# Side-chain preferences of a minibinder against AllR

A histidine in a loop, close to a helix bearing methionine, leucine and isoleucine, was the only aromatic residue at this site on AllR, an HTH-type transcriptional repressor from Pseudomonas. Variants of a 64-residue minibinder were each compared with the template, meaning the best design up to that point. All structures and effects on binding came from computational prediction, and none was measured.

Target sequence: MQGQIMSLKTLNISLELLSRFSAERFSWGVREMSAEMGLSPSAVQRIMSTFAKQGFLRQQTETRRYELGVRFWEYGLLFRDRLQLSDAPAIWLREVATEQGETVYLNFLDGHTSVCVQVADSTEHVQLNIKPGERTSLHAGSRGKVMLAFLPTQMRNLILEETFVSLPMDEARQRRSSLHADLDSVHEQGFCVSRSERLKDVVGLSFPLFDARSIVMGSVTIGGPGARMTDEKLQACMSPMRQLAEQLQRHFRKFL

Starting binder sequence: DDIEDFAEYFFDQFSPFLRKRAKRKLKKSDADLVLLWKFEYEGKTVYIYYKYDEDGTLEYKVED

Co-folded model of the target and the binder:
Amino acid sequence: MQGQIMSLKTLNISLELLSRFSAERFSWGVREMSAEMGLSPSAVQRIMSTFAKQGFLRQQTETRRYELGVRFWEYGLLFRDRLQLSDAPAIWLREVATEQGETVYLNFLDGHTSVCVQVADSTEHVQLNIKPGERTSLHAGSRGKVMLAFLPTQMRNLILEETFVSLPMDEARQRRSSLHADLDSVHEQGFCVSRSERLKDVVGLSFPLFDARSIVMGSVTIGGPGARMTDEKLQACMSPMRQLAEQLQRHFRKFL
Amino acid sequence: DDIEDFAEYFFDQFSPFLRKRAKRKLKKSDADLVLLWKFEYEGKTVYIYYKYDEDGTLEYKVED
Repeated sequence: MQGQIMSLKTLNISLELLSRFSAERFSWGVREMSAEMGLSPSAVQRIMSTFAKQGFLRQQTETRRYELGVRFWEYGLLFRDRLQLSDAPAIWLREVATEQGETVYLNFLDGHTSVCVQVADSTEHVQLNIKPGERTSLHAGSRGKVMLAFLPTQMRNLILEETFVSLPMDEARQRRSSLHADLDSVHEQGFCVSRSERLKDVVGLSFPLFDARSIVMGSVTIGGPGARMTDEKLQACMSPMRQLAEQLQRHFRKFL
Repeated sequence: DDIEDFAEYFFDQFSPFLRKRAKRKLKKSDADLVLLWKFEYEGKTVYIYYKYDEDGTLEYKVED
């Protein structure tokens, strides 16, 4: 048995070009983008001007530099509204964050990364600085690991191989073995606690979210400083967070 | 067929990831067809290849 998946090379390159726009680098000239991507200036100019004609980029008159266009805002609103993220989910996250005094956030699985899509900030002075739109890897921290633990083994294996590909072979093997054991425990218990994995002295508790086909689609996390997120606090968070995960899961099954 | 459905799901989720892996492997090799990954599924082995062409084709084969 044999199959084939075709790629649109020019479209893929064009989408990769868009991915270079970020909060850190929100404006690009043609020559800068050409150097960044290793593409000819003429190819970059054609791609960026095409996006600009369609409203996905906007070229500044004085500088001739490109920035993201209003089309992305339009589509972001459509996505948010289609899933009603600002409605019941926002209220539910806020209620738990207020009751527990810690930041609660909703994450979607997107291929091999985690994307934060909604946040209810802590009411405390010292709190996590997590923003919607932020992507993180799946291998560190409870929000990603709880999703990774429920992915098919074939997908988990590829993700872990690529995560540690730059390490010496013996170290990579040890890291993959240790993470596999951790993920197996997460799978058995149905939630993930992480301590200082992504940020020093930060503790997170995450529950997975499953779609109607029982395929993991996201996670919901409560997190804060380790000084407040004691074992007693984590135990107190368990029931409210499990209930929140069930509410969110029921909500998204209507749309996904 | 369950294995075809799983292969399509796998590619839908990981095609960009597999293409990144292909770019890394091609820098080390001039081969026209490069094995990217293999895995076991329901007693069968799935092999995933990158075919060097203008479209960057991903292919798979299933073997018992």

In the starting model, the binder's helix and first strand lay against the target helix running through Gln154 to Glu162. The binder's third strand paired with the target's N-terminal strand through backbone hydrogen bonds.

## 1. Phe39 to His

Changing Phe39 to His was predicted to weaken binding greatly. In the template, this first-strand phenylalanine rested against the target's Gln154. Histidine offers a smaller, more polar ring, which may have filled that space poorly. The variant could not be placed reliably on the target, so its contacts were unknown.

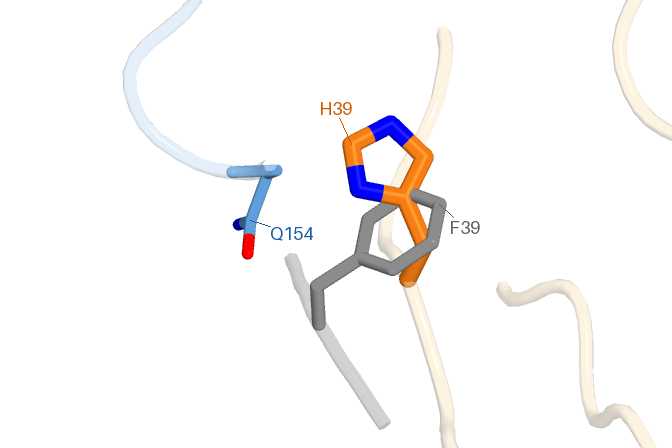
Binder Phe39 to His beside target Gln154, with the old side chain in gray, the new one in orange and the target in blue. Only one of the repeated predictions is pictured each time, with dashes for its possible hydrogen bonds; the discussion ignores those that don't recur across predictions.

## 2. Phe39 to Asp

With Phe39 changed to Asp, predicted affinity was far lower. A short, charged side chain replaced the ring that had met the target's Gln154, and again no trustworthy bound arrangement emerged. Together with the histidine result, this suggested that the position needed a large, mostly nonpolar side chain.

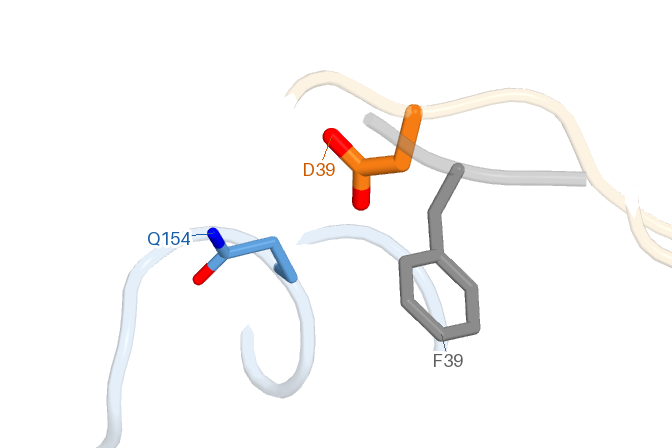
Binder Phe39 to Asp, shown with target Gln154.

## 3. Glu4 to Tyr, Arg24 to His and Lys61 to His

The variant combining Glu4 to Tyr, Arg24 to His and Lys61 to His was a poorer predicted binder. In the template, Glu4 and Lys61 touched the target's Met1 and Gln2, respectively. Arg24, on the binder's helix, formed a salt bridge with target Glu162 and leaned on Val165.

Histidine is shorter than arginine and mostly uncharged, so loss of the salt bridge was a plausible cause. However, the variant's placement was uncertain, and no single substitution could be blamed.

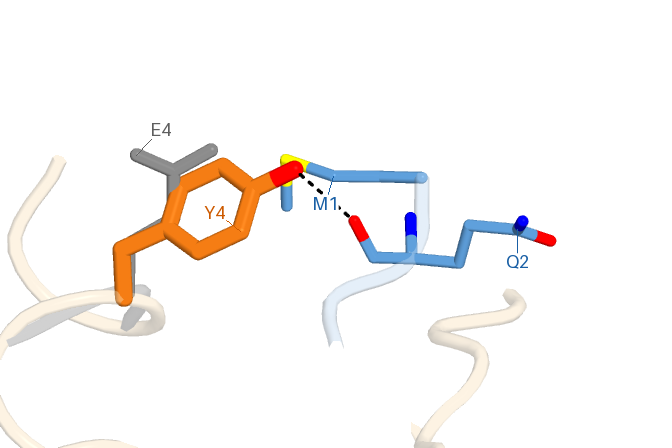
Binder Glu4 to Tyr near target Met1 and Gln2.

## 4. Glu4 to Thr

Substituting Thr for Glu4 left predicted affinity about the same. The glutamate, near the start of the binder's helix, had lain against the target's Met1, which the shorter threonine only grazed. That contact apparently contributed little, and the starting design remained the template.

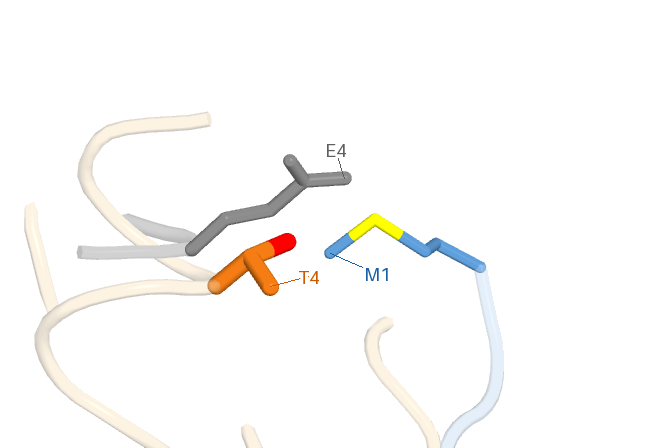
Binder Glu4 to Thr next to target Met1.

## 5. Phe17 to Leu

Changing Phe17 to Leu was predicted to strengthen binding greatly. From the binder's helix, the phenylalanine had contacted the target's His112, Ile159 and Glu162. Leucine kept these partners and also reached Leu158, while the binder's Phe14 gained contact with target Gly111.

A branched aliphatic side chain probably fitted between the target's loop and helix better than a broad, flat ring, letting its neighbor settle in too. This variant became the template.

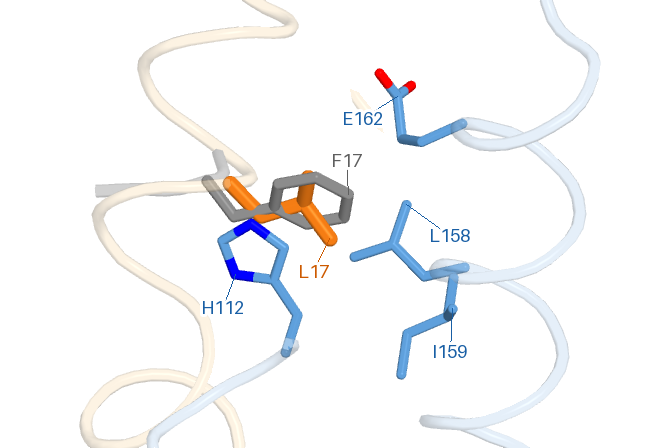
Binder Phe17 to Leu among target His112, Leu158, Ile159 and Glu162.

## 6. Tyr52 to Asn

Predicted affinity was higher after Tyr52 was changed to Asn. The tyrosine, in a binder loop, had made no lasting contact with the target, and asparagine merely brushed target Lys9. Nearby, the backbone of binder Asp53 gained a hydrogen bond to that lysine, and binder Thr57 met target Met6. The binder's helix gave up some packing, including that of Leu17 on target Ile159.

Asparagine readily adopts turn conformations, so the benefit may have come from the shape of the loop. The substitution was carried forward alongside Leu17.

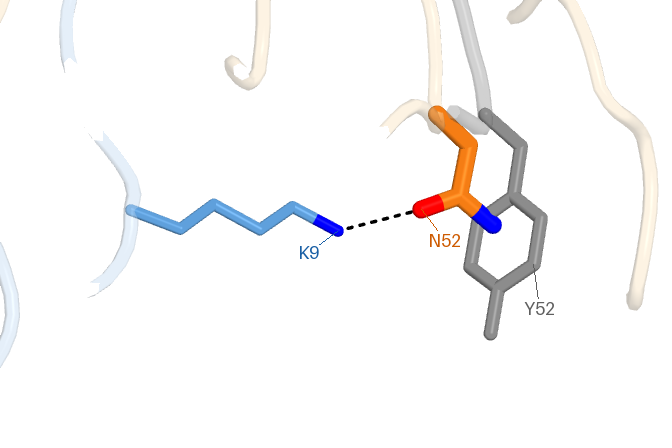
Binder Tyr52 to Asn, shown with target Lys9.

## 7. Phe6 to Trp, Asp53 to Ile and Asp55 to Glu

Together, Phe6 to Trp, Asp53 to Ile and Asp55 to Glu gave a much poorer predicted binder. On the binder's helix, Trp6 kept the contact with target Gln154 but lost Pro152. In the loop, Ile53 lacked the backbone hydrogen bond to target Lys9. Asp55 had touched target Met6 and made a backbone hydrogen bond to Ser7, whereas Glu55 only skimmed Ser7 and Lys9.

Aspartate suits tight turns, so these replacements may have distorted the loop, although the bulkier tryptophan could also have been responsible.

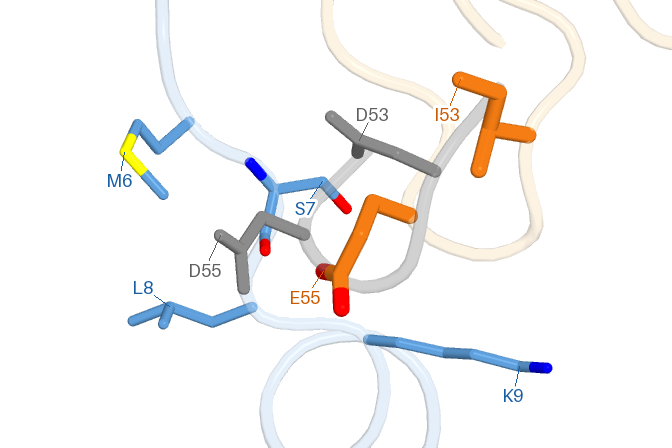
Binder Asp55 to Glu and Asp53 to Ile along target Met6, Ser7, Leu8 and Lys9.

## 8. Phe14 to Ile

Replacing Phe14 with Ile was predicted to weaken binding. The ring had reached from the binder's helix to both the target loop, at Gly111 and His112, and the target helix, at Met155, Leu158 and Ile159. Isoleucine retained only Met155 and Leu158, while neighboring binder residues gained some contacts and lost others. Being hydrophobic was apparently insufficient here without the reach to span the site.

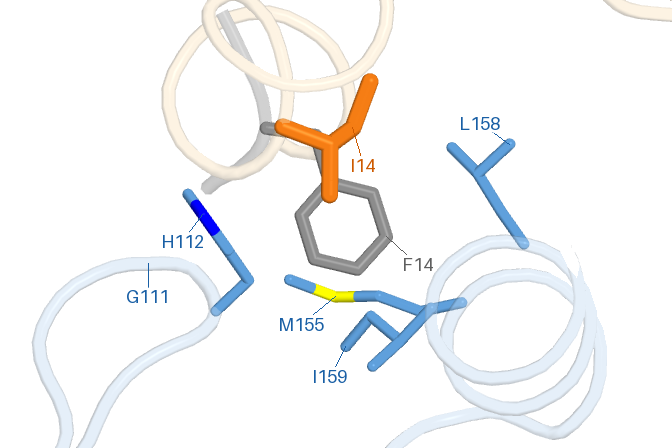
Binder Phe14 to Ile with target Gly111, His112, Met155, Leu158 and Ile159.

## 9. Phe6 to Leu, Glu59 to Gln and Tyr60 to Asn

A variant carrying Phe6 to Leu, Glu59 to Gln and Tyr60 to Asn had lower predicted affinity. Leu6 lost the ring's contacts with target Pro152 and Gln154 and scarcely reached Met155. On the third strand, Gln59 still lay against target Gln4. Asn60 kept the backbone pairing with target Gly3 and added a hydrogen bond to it, but no longer covered Gln2.

The loss of aromatic packing may have outweighed the new polar contact, though the substitutions were not tested separately.

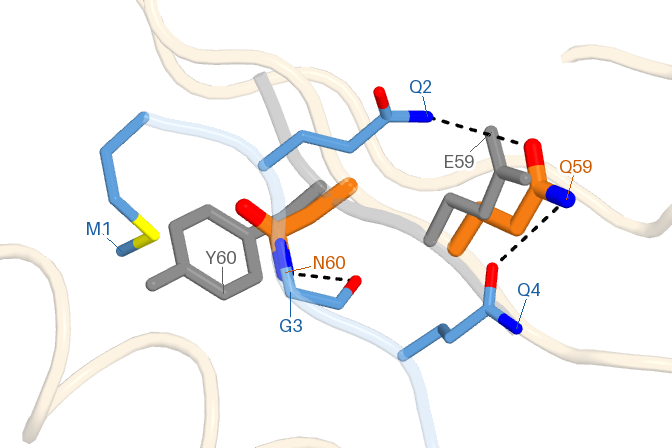
Binder Tyr60 to Asn and Glu59 to Gln opposite target Met1, Gln2, Gly3 and Gln4.

## 10. Phe39 to Tyr, Glu40 to Tyr and Glu59 to His

Predicted binding was essentially unchanged by Phe39 to Tyr, Glu40 to Tyr and Glu59 to His. Tyr39 rested on target Gln154 as phenylalanine had, and His59 preserved the contact with target Gln4. Binder position 40 still bonded to Gln154 through its backbone, an interaction that requires no particular side chain.

Unlike histidine and aspartate, tyrosine retains a six-membered aromatic ring, which may explain its tolerance at position 39. The template stayed as it was.

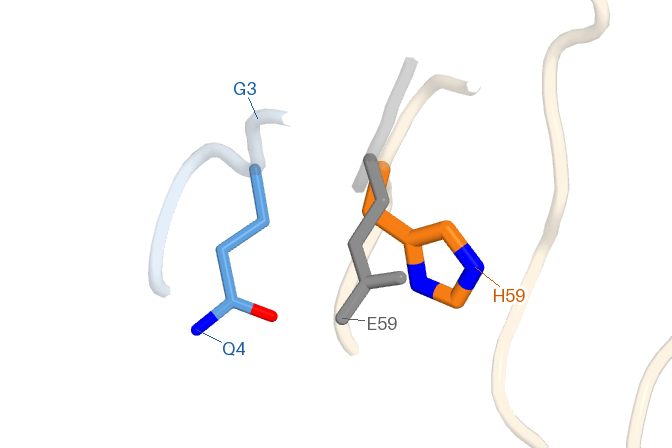
Binder Glu59 to His beside target Gly3 and Gln4.

## 11. Arg24 to Gly

Changing Arg24 to Gly lowered predicted affinity sharply. The salt bridge with the target's Glu162 and the packing against Val165 both disappeared, and glycine made no persistent contact in their place. This substitution isolated position 24 as important. Because glycine also destabilizes helices, the cost may have reflected the binder's fold as well as the missing charge.

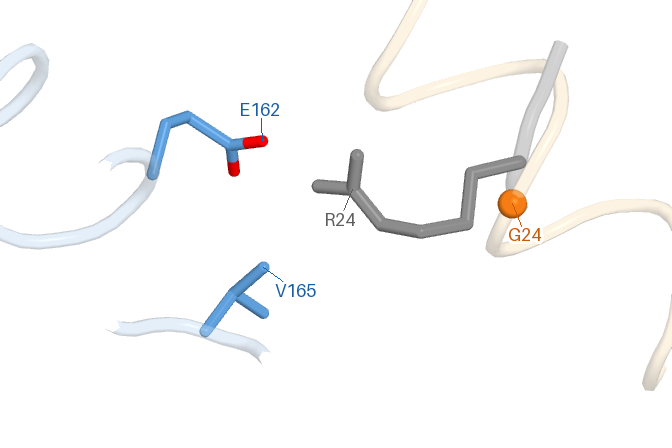
Binder Arg24 to Gly near target Glu162 and Val165.

## 12. Leu17 to Tyr

The Leu17 to Tyr variant was a far poorer predicted binder. Tyrosine still touched the target's His112 and Glu162, but met Ile159 in place of Leu158. The binder's Gln13 and Phe14 both lost contact with target Gly111, and Gln13 also left Met155. The larger ring probably held this stretch of helix away from the target loop.

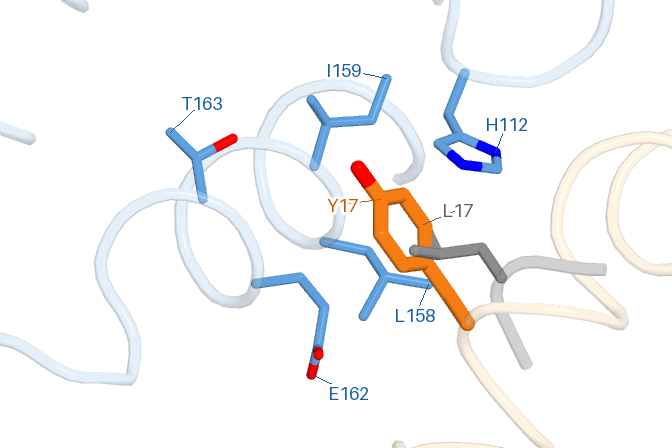
Binder Leu17 to Tyr among target His112, Leu158, Ile159, Glu162 and Thr163.

## 13. Tyr50 to Phe

Changing Tyr50 to Phe made little difference to predicted affinity. The tyrosine, on the binder's second strand, had only a glancing contact with target Lys9, and phenylalanine had no consistent partner. Binder Asp53 lost its hydrogen bond to target Lys9, and binder Thr57 lost its contact with target Met6.

Both interactions had appeared with Asn52, so their loss at no clear cost suggested that they did not by themselves explain that earlier gain. Tyr50 was retained.

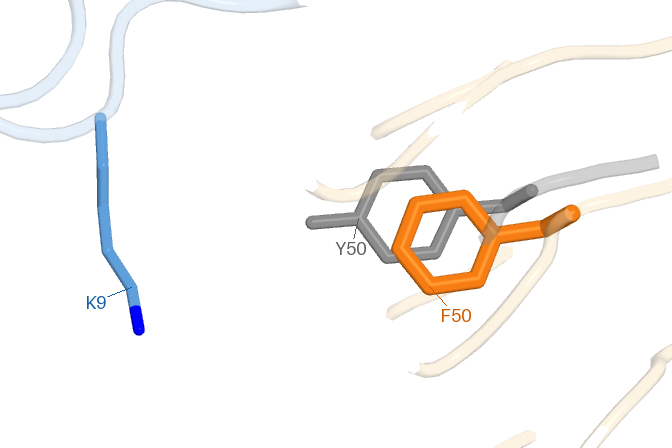
Binder Tyr50 to Phe, shown with target Lys9.

## 14. Ile3 to Val, Phe11 to Leu and Asp12 to Arg

Combining Ile3 to Val, Phe11 to Leu and Asp12 to Arg produced a better predicted binder. All lay on the binder's helix. Val3 gave up the contact with target Met1, Leu11 kept the packing against target Ile5, and Arg12 settled against that isoleucine, which aspartate had hardly reached. Binder Phe6 and Leu18 also gained contacts with target Met155 and Leu158, respectively.

Arginine's long aliphatic stem can cover a nonpolar side chain, and it favors a helix more than aspartate does. Either property may have helped, but the gain belonged to the set, and all three substitutions entered the template.

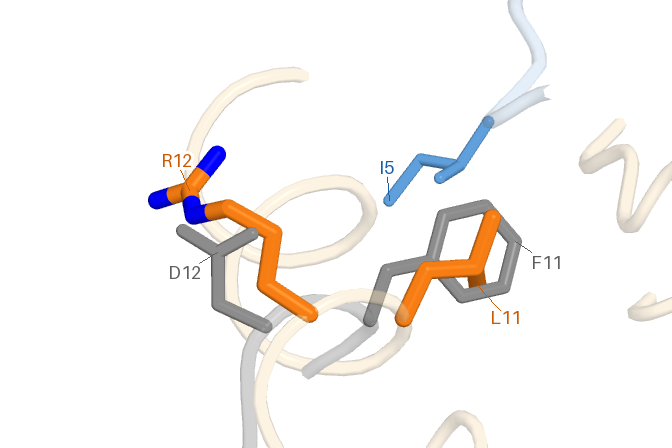
Binder Phe11 to Leu and Asp12 to Arg beside target Ile5.

## 15. Leu17 to His

With Leu17 changed to His, binding was predicted to be much weaker. Histidine kept only target His112 as a partner, losing Leu158 and Glu162. As with tyrosine, the binder's Gln13 and Phe14 no longer touched target Gly111. A polar, planar ring seemed a poor match for the nonpolar surface that leucine had covered.

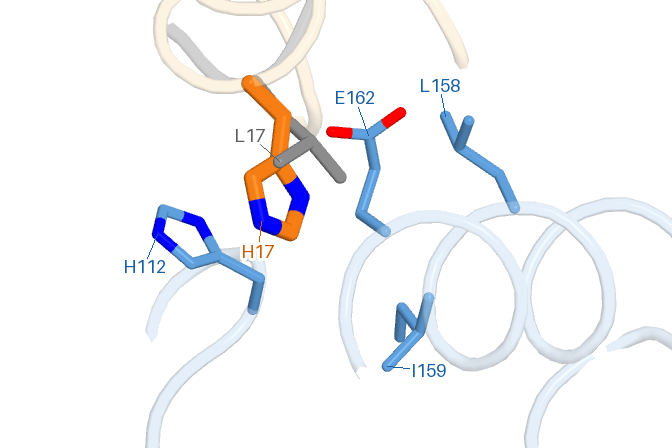
Binder Leu17 to His with target His112, Leu158, Ile159 and Glu162.

## 16. Glu40 to Ser, Glu59 to Val and Tyr60 to Val

Predicted affinity held roughly steady with Glu40 to Ser, Glu59 to Val and Tyr60 to Val. Ser40 preserved the backbone hydrogen bond to target Gln154. Val59 only brushed target Gly3 and Gln4, and Val60 lost the tyrosine's packing but remained paired with the backbone of Gly3.

These positions appeared to act mainly through the backbone, and valine's preference for strands may have offset the lost packing. The substitutions were not carried forward.

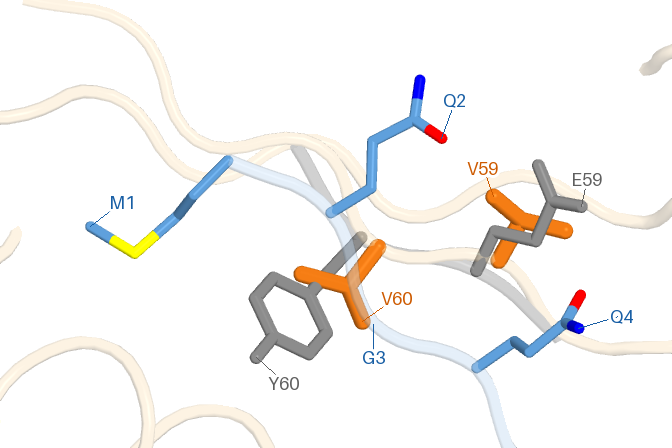
Binder Tyr60 to Val and Glu59 to Val opposite target Met1, Gln2, Gly3 and Gln4.

## 17. Leu17 to Phe

Returning Leu17 to Phe was predicted to weaken binding greatly. Phenylalanine kept the contacts with target His112, Leu158 and Glu162 and even added Ile159, but binder Phe14 lost target Gly111.

Reaching Leu158 therefore could not fully explain leucine's advantage. Every ring tried at position 17 coincided with Phe14 being off Gly111, which suggested that room for the neighboring residue mattered more than extra contact.

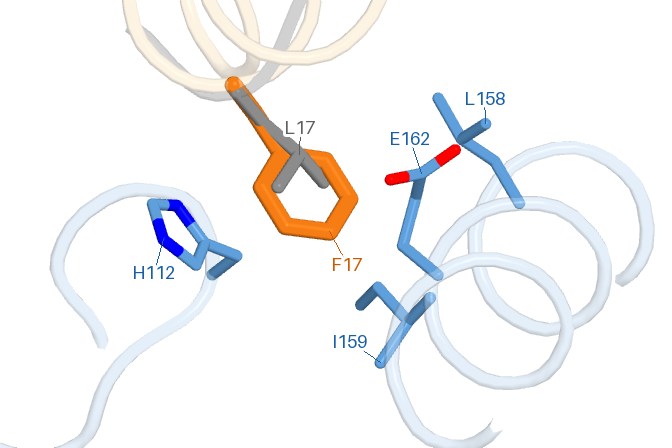
Binder Leu17 to Phe among target His112, Leu158, Ile159 and Glu162.

## The resulting design

The best design was variant 14, which differed from the start by Ile3 to Val, Phe11 to Leu, Asp12 to Arg, Phe17 to Leu and Tyr52 to Asn. Its predicted affinity was far higher than that of the starting design, and its interface was modelled with confidence.

Final binder sequence: DDVEDFAEYFLRQFSPLLRKRAKRKLKKSDADLVLLWKFEYEGKTVYIYYKNDEDGTLEYKVED

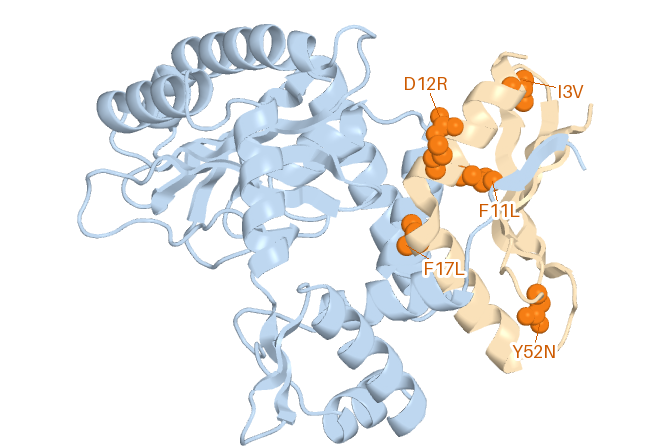
The whole final complex, with the target in pale blue, the binder in pale orange and side chains that differ from the start as orange spheres.

## What the predictions favored

The predictions favored a closely fitted hydrophobic helix face against the target's His112, Met155 and Leu158. On the binder, this meant phenylalanine at position 14 to span loop and helix, and leucine at 17. Arginine was favored at 24, opposite target Glu162, as was a phenylalanine or tyrosine ring at 39, against target Gln154. Asn52 helped in the binder's loop, and Val3, Leu11 and Arg12 helped as a group.

Binder positions 40, 59 and 60 accepted quite different side chains in some combinations that preserved their backbone hydrogen bonds. Keeping Phe6, Asp53 and Asp55 looked prudent, although they were changed only alongside other residues. The clearest things to avoid were a ring at 17, histidine or aspartate at 39, glycine at 24 and, to a lesser degree, the shorter isoleucine at 14.